Designing a minibinder against a bacterial DUF1801 domain-containing protein

The binder covers a largely hydrophobic surface of this bacterial DUF1801 domain-containing protein, where several strands meet the surrounding loops and a late helix. Polar side chains and the target's N-terminus line the edges. All structures and binding outcomes here are computed predictions, and none has been measured experimentally.

Target sequence: MASSKASTVAAYLDELPPDRRKAISSVRSLVRKHIPKGYSEGMGWGMITWHIPLSDYPDTYNGQPLCYVALAAQKNYCSLYLMGVYGDPAREKVLKDGFTNAGKKLDMGKSCVHFKSADDLPLDVIGDVIAGMPPEKLIAAIERAHGKKRSARKRVS

Starting binder: GEESEAKEILKLLKKAKGKKMTPEEIQEALFQLEMMFLMGENPTPEQLKAFAKFVDILRKRYKKLQ

Structure prediction before any mutation:
């Protein structure tokens, strides 16, 4: 839940009511199956997170690992946060078409998909979206958005 | 682009200002801001400062609710 202080995913799951635990565990398995190499699973902000370790990319704007995917149980629903969708029209279309083609209702703001069970989601499509942004692509997007001046990016090679 | 991102940041600030937020609302706001920051167009220095300040306000509110 949003007020959770759990420091491990196992502890977080143990806190959840059975219906939330089942829903979260199912989607966690989907994320683990499809997420590109270089992301690590952990807890952050009362959520399960998949992030680039600080050891691999330490120069973040806030001193925290760059988060790519997050998953949380809330009071009345679960939330799946997908960094790879926002601001990418092609990926956004893939996700939206996936819900439509499966006859499922997309409940999405700019940053997350709401669900009550894994059956609410077009899991194959979500897996494809997750697989589509390896860590180097996320880092490039962050550096472009933040206006960071990296010497490597100014190299003439 | 830039106007759209600035309006979204201001909207989130106005929603948070003078209103008590639940831990759930703070989590969603923090992640939405990070999504906008990560995937948005090249922000101006002013937008970066506003973003960082707002994230700091939300982080402090979240810690207070723990």
């Amino acid at each position: 839940m949003a007020s959770s202080k759990a420091s491990t995913v196992a502890a977080y799951l143990d806190e959840l009511p059975p219906d939330r635990r089942k829903a979260i565990s199912s989607v966690r398995s989907l994320v683990r199956k499809h997420i590109p190499k270089g992301y690590s699973e952990g807890m952050g902000w009362g959520m399960i997170t998949w992030h680039i370790p600080l050891s691999d990319y330490p120069d973040t704007y806030n001193g925290q690992p760059l988060c790519y995917v997050a998953l949380a149980a809330q009071k009345n629903y679960c939330s799946l946060y997908l960094m790879g969708v926002y601001g990418d029209p092609a990926r956004e279309k893939v996700l939206k078409d996936g819900f439509t083609n499966a006859g499922k209702k997309l409940d999405m703001g700019k940053s997350c998909v709401h669900f009550k069970s894994a059956d609410d989601l077009p899991l194959d499509v979500i897996g494809d979206v997750i697989a589509g942004m390896p860590p180097e692509k996320l880092i490039a997007a962050i550096e472009r958005a933040h206006g960071k001046k990296r010497s490597a990016r100014k190299r003439v090679s | 682009g830039e106007e759209s991102e600035a309006k979204e940041i201001l909207k989130l600030l106005k929603k948070a200002k003078g209103k008590k937020m639940t831990p759930e609302e703070i989590q969603e706001a923090l992640f939405q801001l990070e999504m906008m920051f990560l995937m948005g167009e090249n922000p101006t220095p002013e937008q970066l400062k506003a973003f960082a300040k707002f994230v700091d306000i939300l982080r402090k509110r979240y810690k207070k609710l723990q």

The binder's second helix lies across the site, with F31, M35 and L38 all meeting target M83, while its third helix reaches target W45 and H146. Each candidate carries substitutions in the binder and is compared with the working design, the best so far.

1. Q32E, M35F, L38V and Y62S together are predicted to be damaging, and the model cannot place this binder reliably. M35 and L38 rested on target M83, Q32 met target S111, and Y62 leaned on target W45. Altered hydrophobic shapes or the lost ring could be responsible, but the effects cannot be separated.

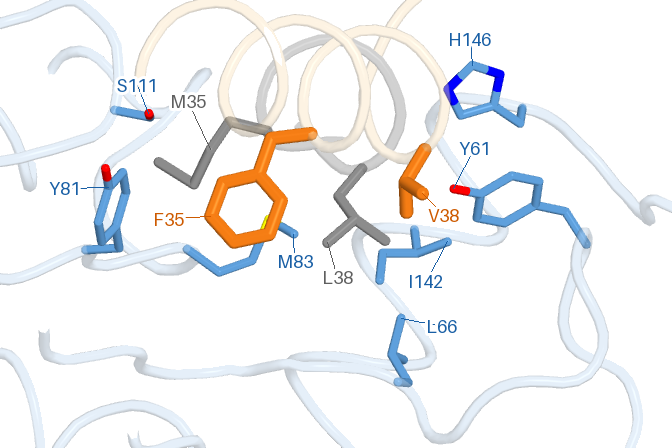
Binder L38V and M35F near target M83, S111 and I142, with old side chains gray, new ones orange and target residues blue. In every panel, a dashed line is a polar contact in that particular model; a bond that most other predictions lack is treated as absent in the text.

2. With E28H and Q32E, predicted affinity rises, and this candidate becomes the working design. E28 hydrogen-bonded to target Y77, whereas histidine bonds to target Q74, Y77 and Y81. Position 32 shifts from target S111 to K110, whose positive charge should suit glutamate. Either substitution may contribute.

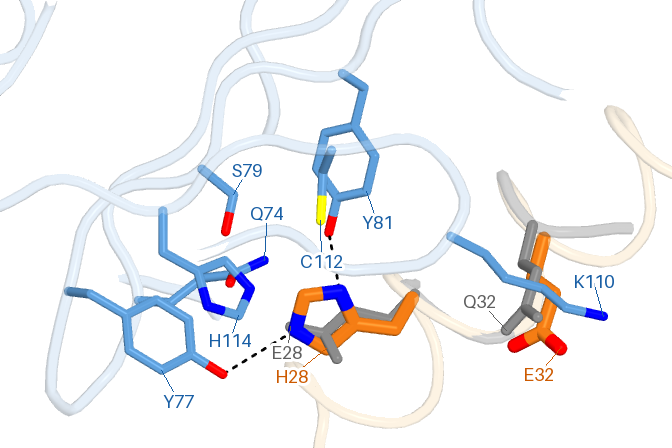
E28H and Q32E beside target Q74, Y77, Y81 and K110.

3. The calculation disfavors H28I with R59T, leaving the binding mode uncertain. Isoleucine cannot make the histidine's side-chain hydrogen bonds, and threonine may be too short to follow R59 along target W45 and Q64.

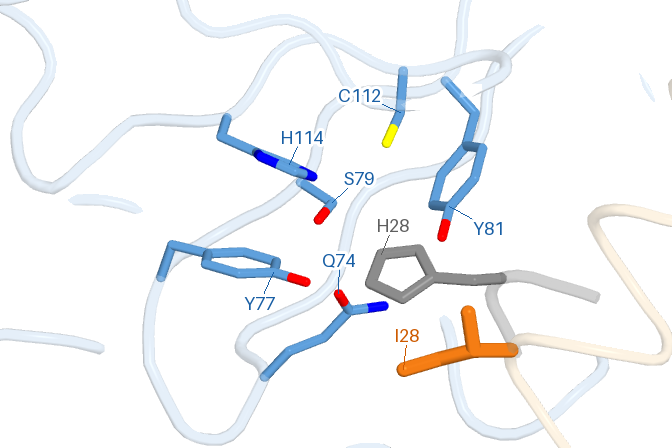
H28I beside target Q74, Y77 and Y81.

4. Combining M39V and R59M makes predicted affinity fall, and no dependable complex emerges. M39 only grazed target M83, A141 and I142, and the shorter valine may not reach them at all. Methionine also removes the charge of R59 beside target W45, so the cause remains open.

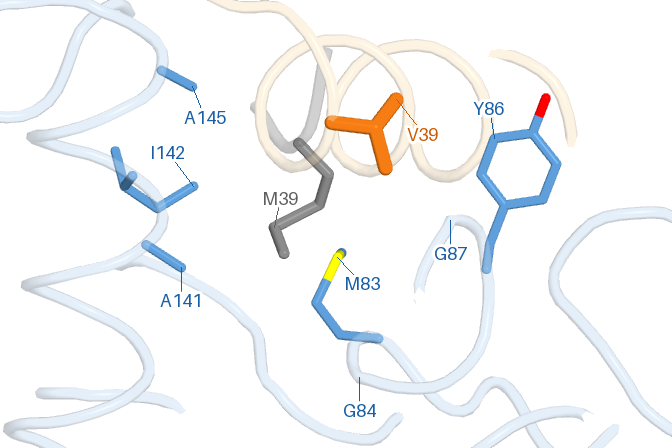
M39V near target M83, Y86, A141 and I142.

5. F31S alone is predicted to be severely damaging. The phenylalanine sat against target C67, A70, Y81 and M83, at the heart of the site. Small, polar serine probably leaves this hydrophobic space unfilled, which would explain why the model finds no convincing arrangement.

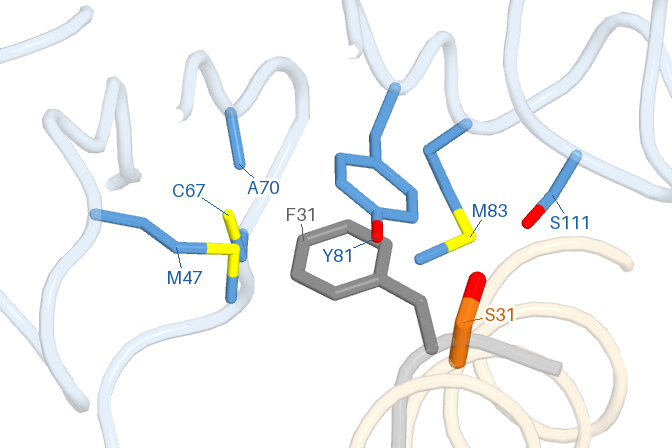
F31S, overlaid on the working design's pose, among target C67, A70, Y81 and M83.

6. The modelled interface deteriorates sharply with R59K and L65Q, and the binder's placement becomes doubtful. Lysine retains the charge of R59, which lay against target W45 and Q64, while L65 only brushed target S3. These contacts do not explain so large a loss.

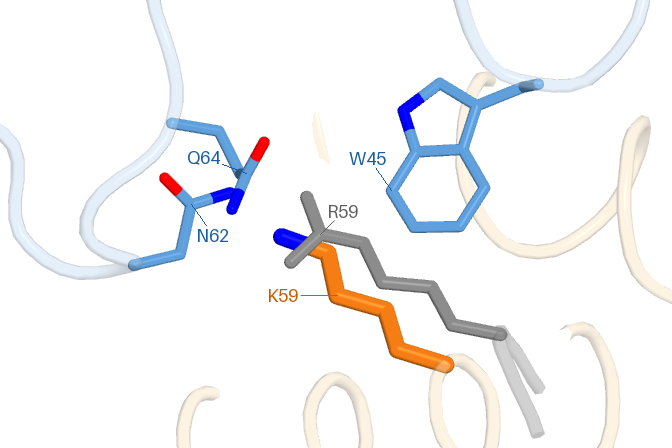
R59K near target W45, N62 and Q64.

7. E24Y paired with L30H is disfavored by the calculation, with no trustworthy docking. E24 hydrogen-bonded to target Y77 and the backbone of target K75, and L30 rested on target W45. A bulky ring may disturb the first polar site, and histidine may be a poorer partner for tryptophan than leucine is.

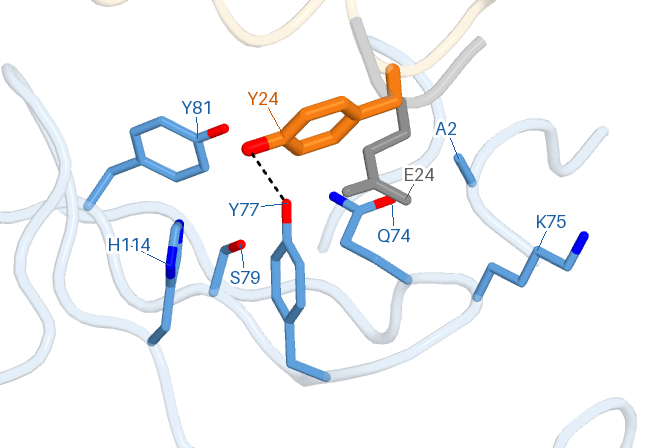
E24Y beside target Q74, K75 and Y77.

8. Predicted affinity falls with P23T, whose orientation on the target is unresolved. Proline, near the start of the second helix, nestled against target A2 and S3. Its rigid ring may both fit this terminal segment and steady the helix start better than threonine.

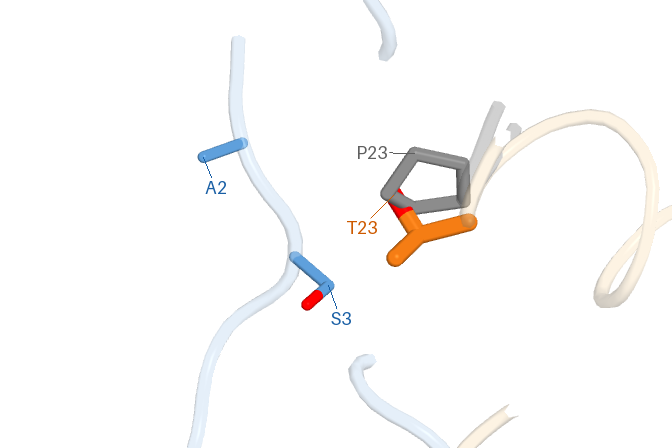
P23T next to target A2 and S3.

9. E24F is strongly disfavored by the calculation, which again offers no reliable complex. Phenylalanine cannot accept the hydrogen bonds that glutamate took from target Y77 and the K75 backbone. Together with candidate 7, this suggests that the site prefers a flexible polar group to an aromatic ring.

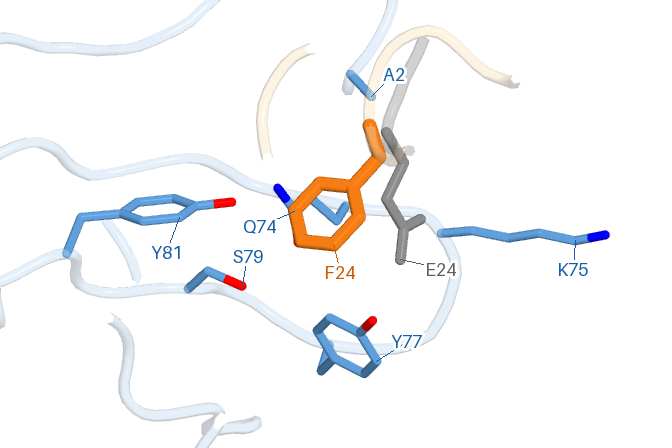
E24F, overlaid on the working design's pose, near target Q74, K75 and Y77.

10. E41P and Y62T are predicted to be damaging as a pair, and the fit becomes uncertain. E41, in a binder loop, scarcely met target A145. Y62, however, lay on target W45 and hydrogen-bonded to the backbone of target A2, S4, W45 and G46. Threonine probably cannot span that distance, though proline may also distort the loop.

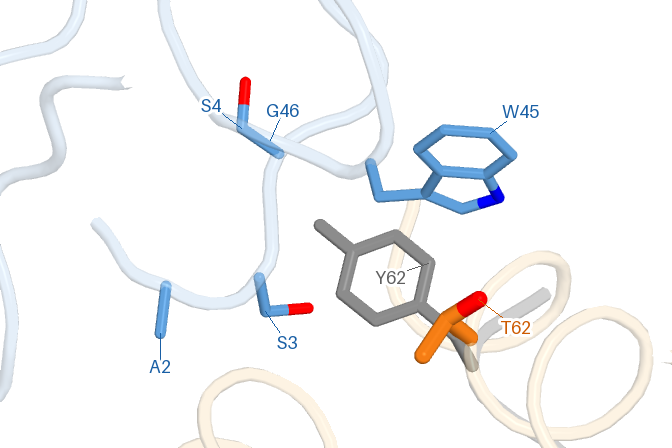
Y62T, overlaid on the working design's pose, near target A2, S4, W45 and G46.

11. With F31Y and E32P, the modelled interface deteriorates and no well-defined pose remains. Tyrosine adds a hydroxyl to the hydrophobic space by target A70 and M83. Proline removes the acid beside target K110 and tends to break a helix. Either could account for the result.

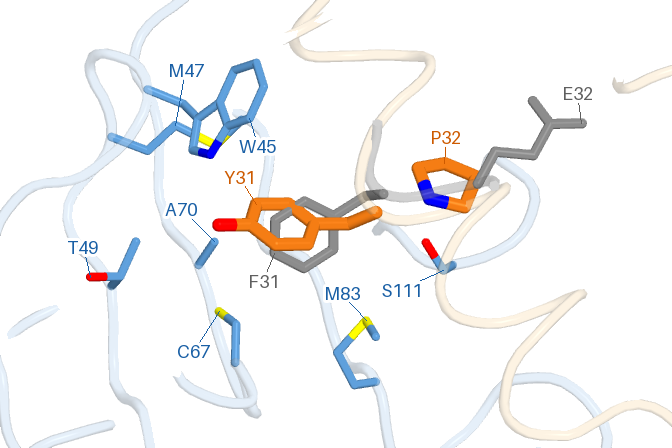
F31Y and E32P near target C67, A70, M83 and S111.

12. F37Y is predicted to be advantageous and is carried forward. Phenylalanine lay against target H146 and made a backbone hydrogen bond to it. Tyrosine keeps both interactions and also reaches target Y61 and I142, while binder L38 trades target Y61 for M83. The hydroxyl makes no evident hydrogen bond, so better packing is the likelier explanation.

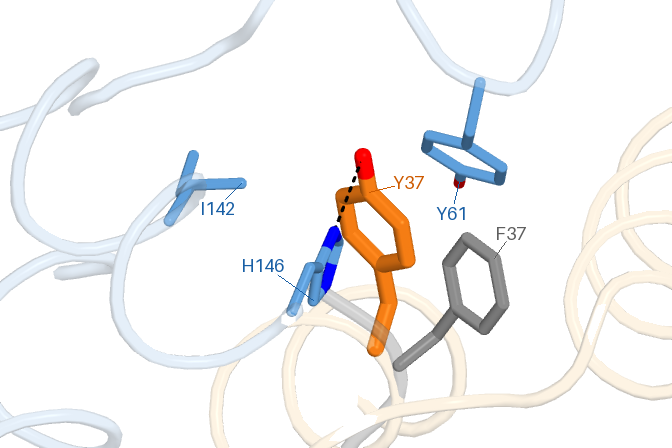
F37Y among target Y61, I142 and H146.

13. P23L with Q27L makes predicted affinity fall steeply, and the model cannot settle on a complex. Q27 hydrogen-bonded to target Q74 and the backbone of target A2, W45 and G46. Leucine may leave these groups without partners, and the proline against target A2 and S3 is lost as well.

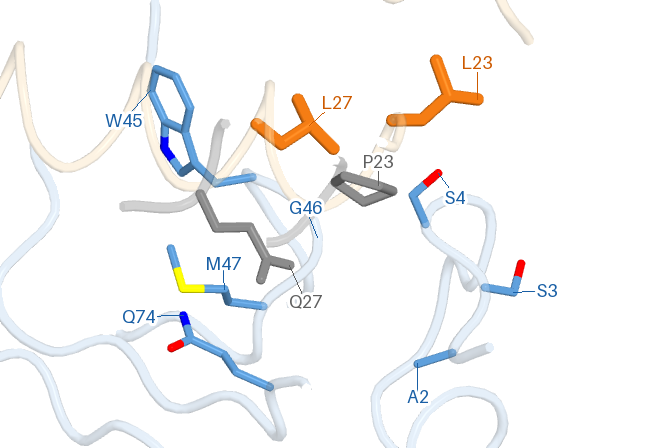
Q27L and P23L near target A2, S3, W45, G46 and Q74.

14. Y37H and Y62S together are predicted to be highly damaging, with no credible placement. Histidine offers a smaller, more polar ring to target Y61, I142 and H146, and serine removes the ring on target W45. Every candidate that shortens Y62 fares worse, although none tests that change alone.

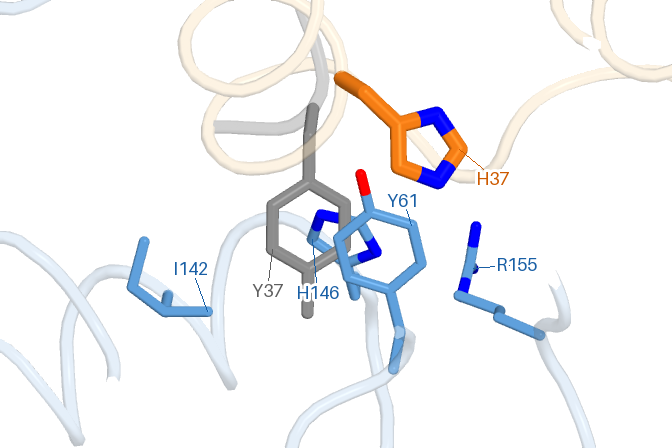
Y37H among target Y61, I142 and H146.

15. The modelled interface improves with M35A and M39L, and both enter the working design. Alanine keeps the methionine's contact with target Y86 and exchanges target S111 for M83. Position 39, previously resting on target Y86, now fits against target M83, A141 and I142. The smaller residue may make room for leucine one helical turn away, but neither is tested separately.

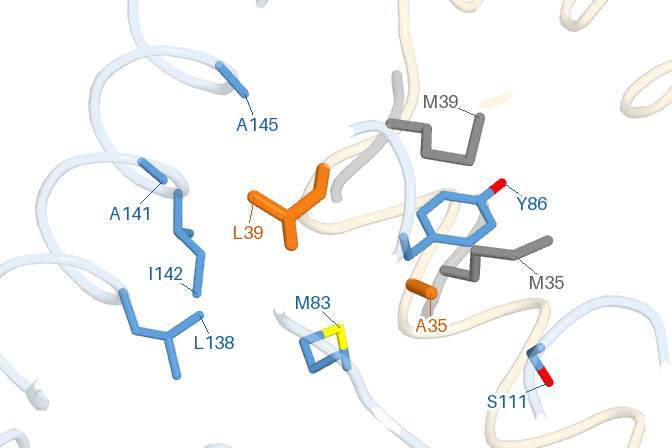
M39L and M35A near target M83, Y86, A141 and I142.

16. A6I, F31M, L48R and R59M are jointly favored by the calculation, and all are retained. Position 6 has no lasting target contact before or after. M31 keeps target Y81 and M83 and trades L82 for M47 and A70, perhaps because a flexible hydrophobic chain adapts well there. L48 lay against target K149, whereas arginine hydrogen-bonds to target H146 and the A145 backbone. M59 preserves the contacts with target W45 and Q64, so it need not have caused the loss in candidate 4. No single substitution can be credited.

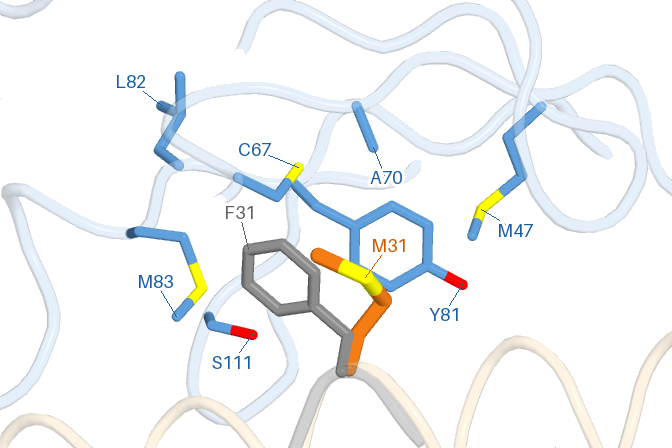
F31M among target M47, A70, Y81 and M83.

17. With E34F, Y37F, K63Q and Q66E, predicted affinity falls sharply. Position 34 gives up its hydrogen bond to target Y61 and meets target W45 instead, while F37 retains the tyrosine's contacts. Position 63 leaves target W45 for a backbone hydrogen bond with target K5, and position 66 loses its hold on that lysine. Elsewhere, binder E24 and H28 lose their bonds to target Y77, and binder E5 its bond to target Y86. This weakened polar network plausibly outweighs the new contacts.

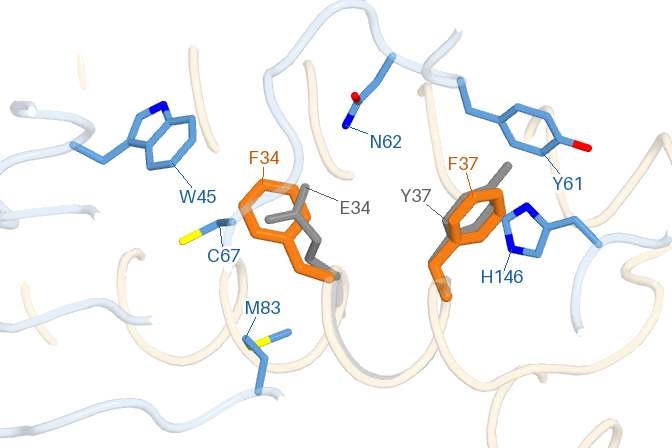
E34F and Y37F near target W45, Y61 and H146.

The best design is candidate 16, which has a confidently modelled interface and is predicted to be far better than the starting binder.

Final binder: GEESEIKEILKLLKKAKGKKMTPEEIQHALMELEAMYLLGENPTPEQRKAFAKFVDILMKRYKKLQ

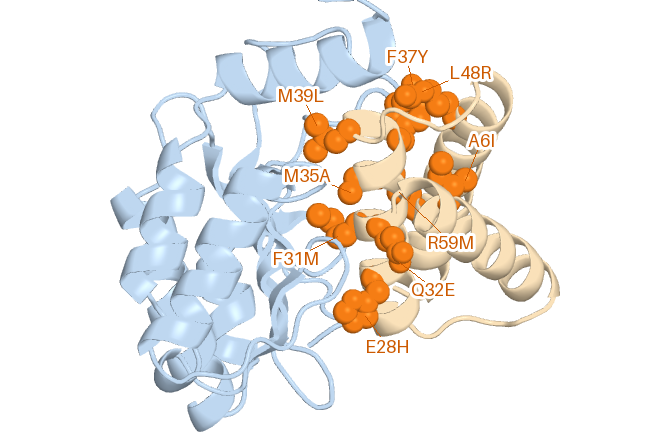
The final complex, with the target pale blue, the binder pale orange and side chains that differ from the start as orange spheres.

The predictions favor a helix with a hydrophobic center and polar edges. Binder position 31 needs a sizeable nonpolar residue, methionine or phenylalanine, against target Y81 and M83. Alanine at 35 with leucine at 39 suits the neighboring patch, alongside L38 and a tyrosine at 37 that spans target Y61 and H146.

Around this center, the favored binder keeps hydrogen-bonding side chains: E24, Q27 and H28 toward target Q74, Y77, Y81 and nearby backbone, E34 toward target Y61, and R48 toward target H146. Binder E32 faces target K110, P23 meets the target's N-terminus, and L30, M59 and Y62 cover target W45.

The clearest changes to avoid, each tested alone, are serine at 31, phenylalanine at 24 and threonine at 23. With less certainty, since they came in combinations, the predictions also disfavor hydrophobic replacements at 27, 28 and 34, proline at 32, and short side chains at 62.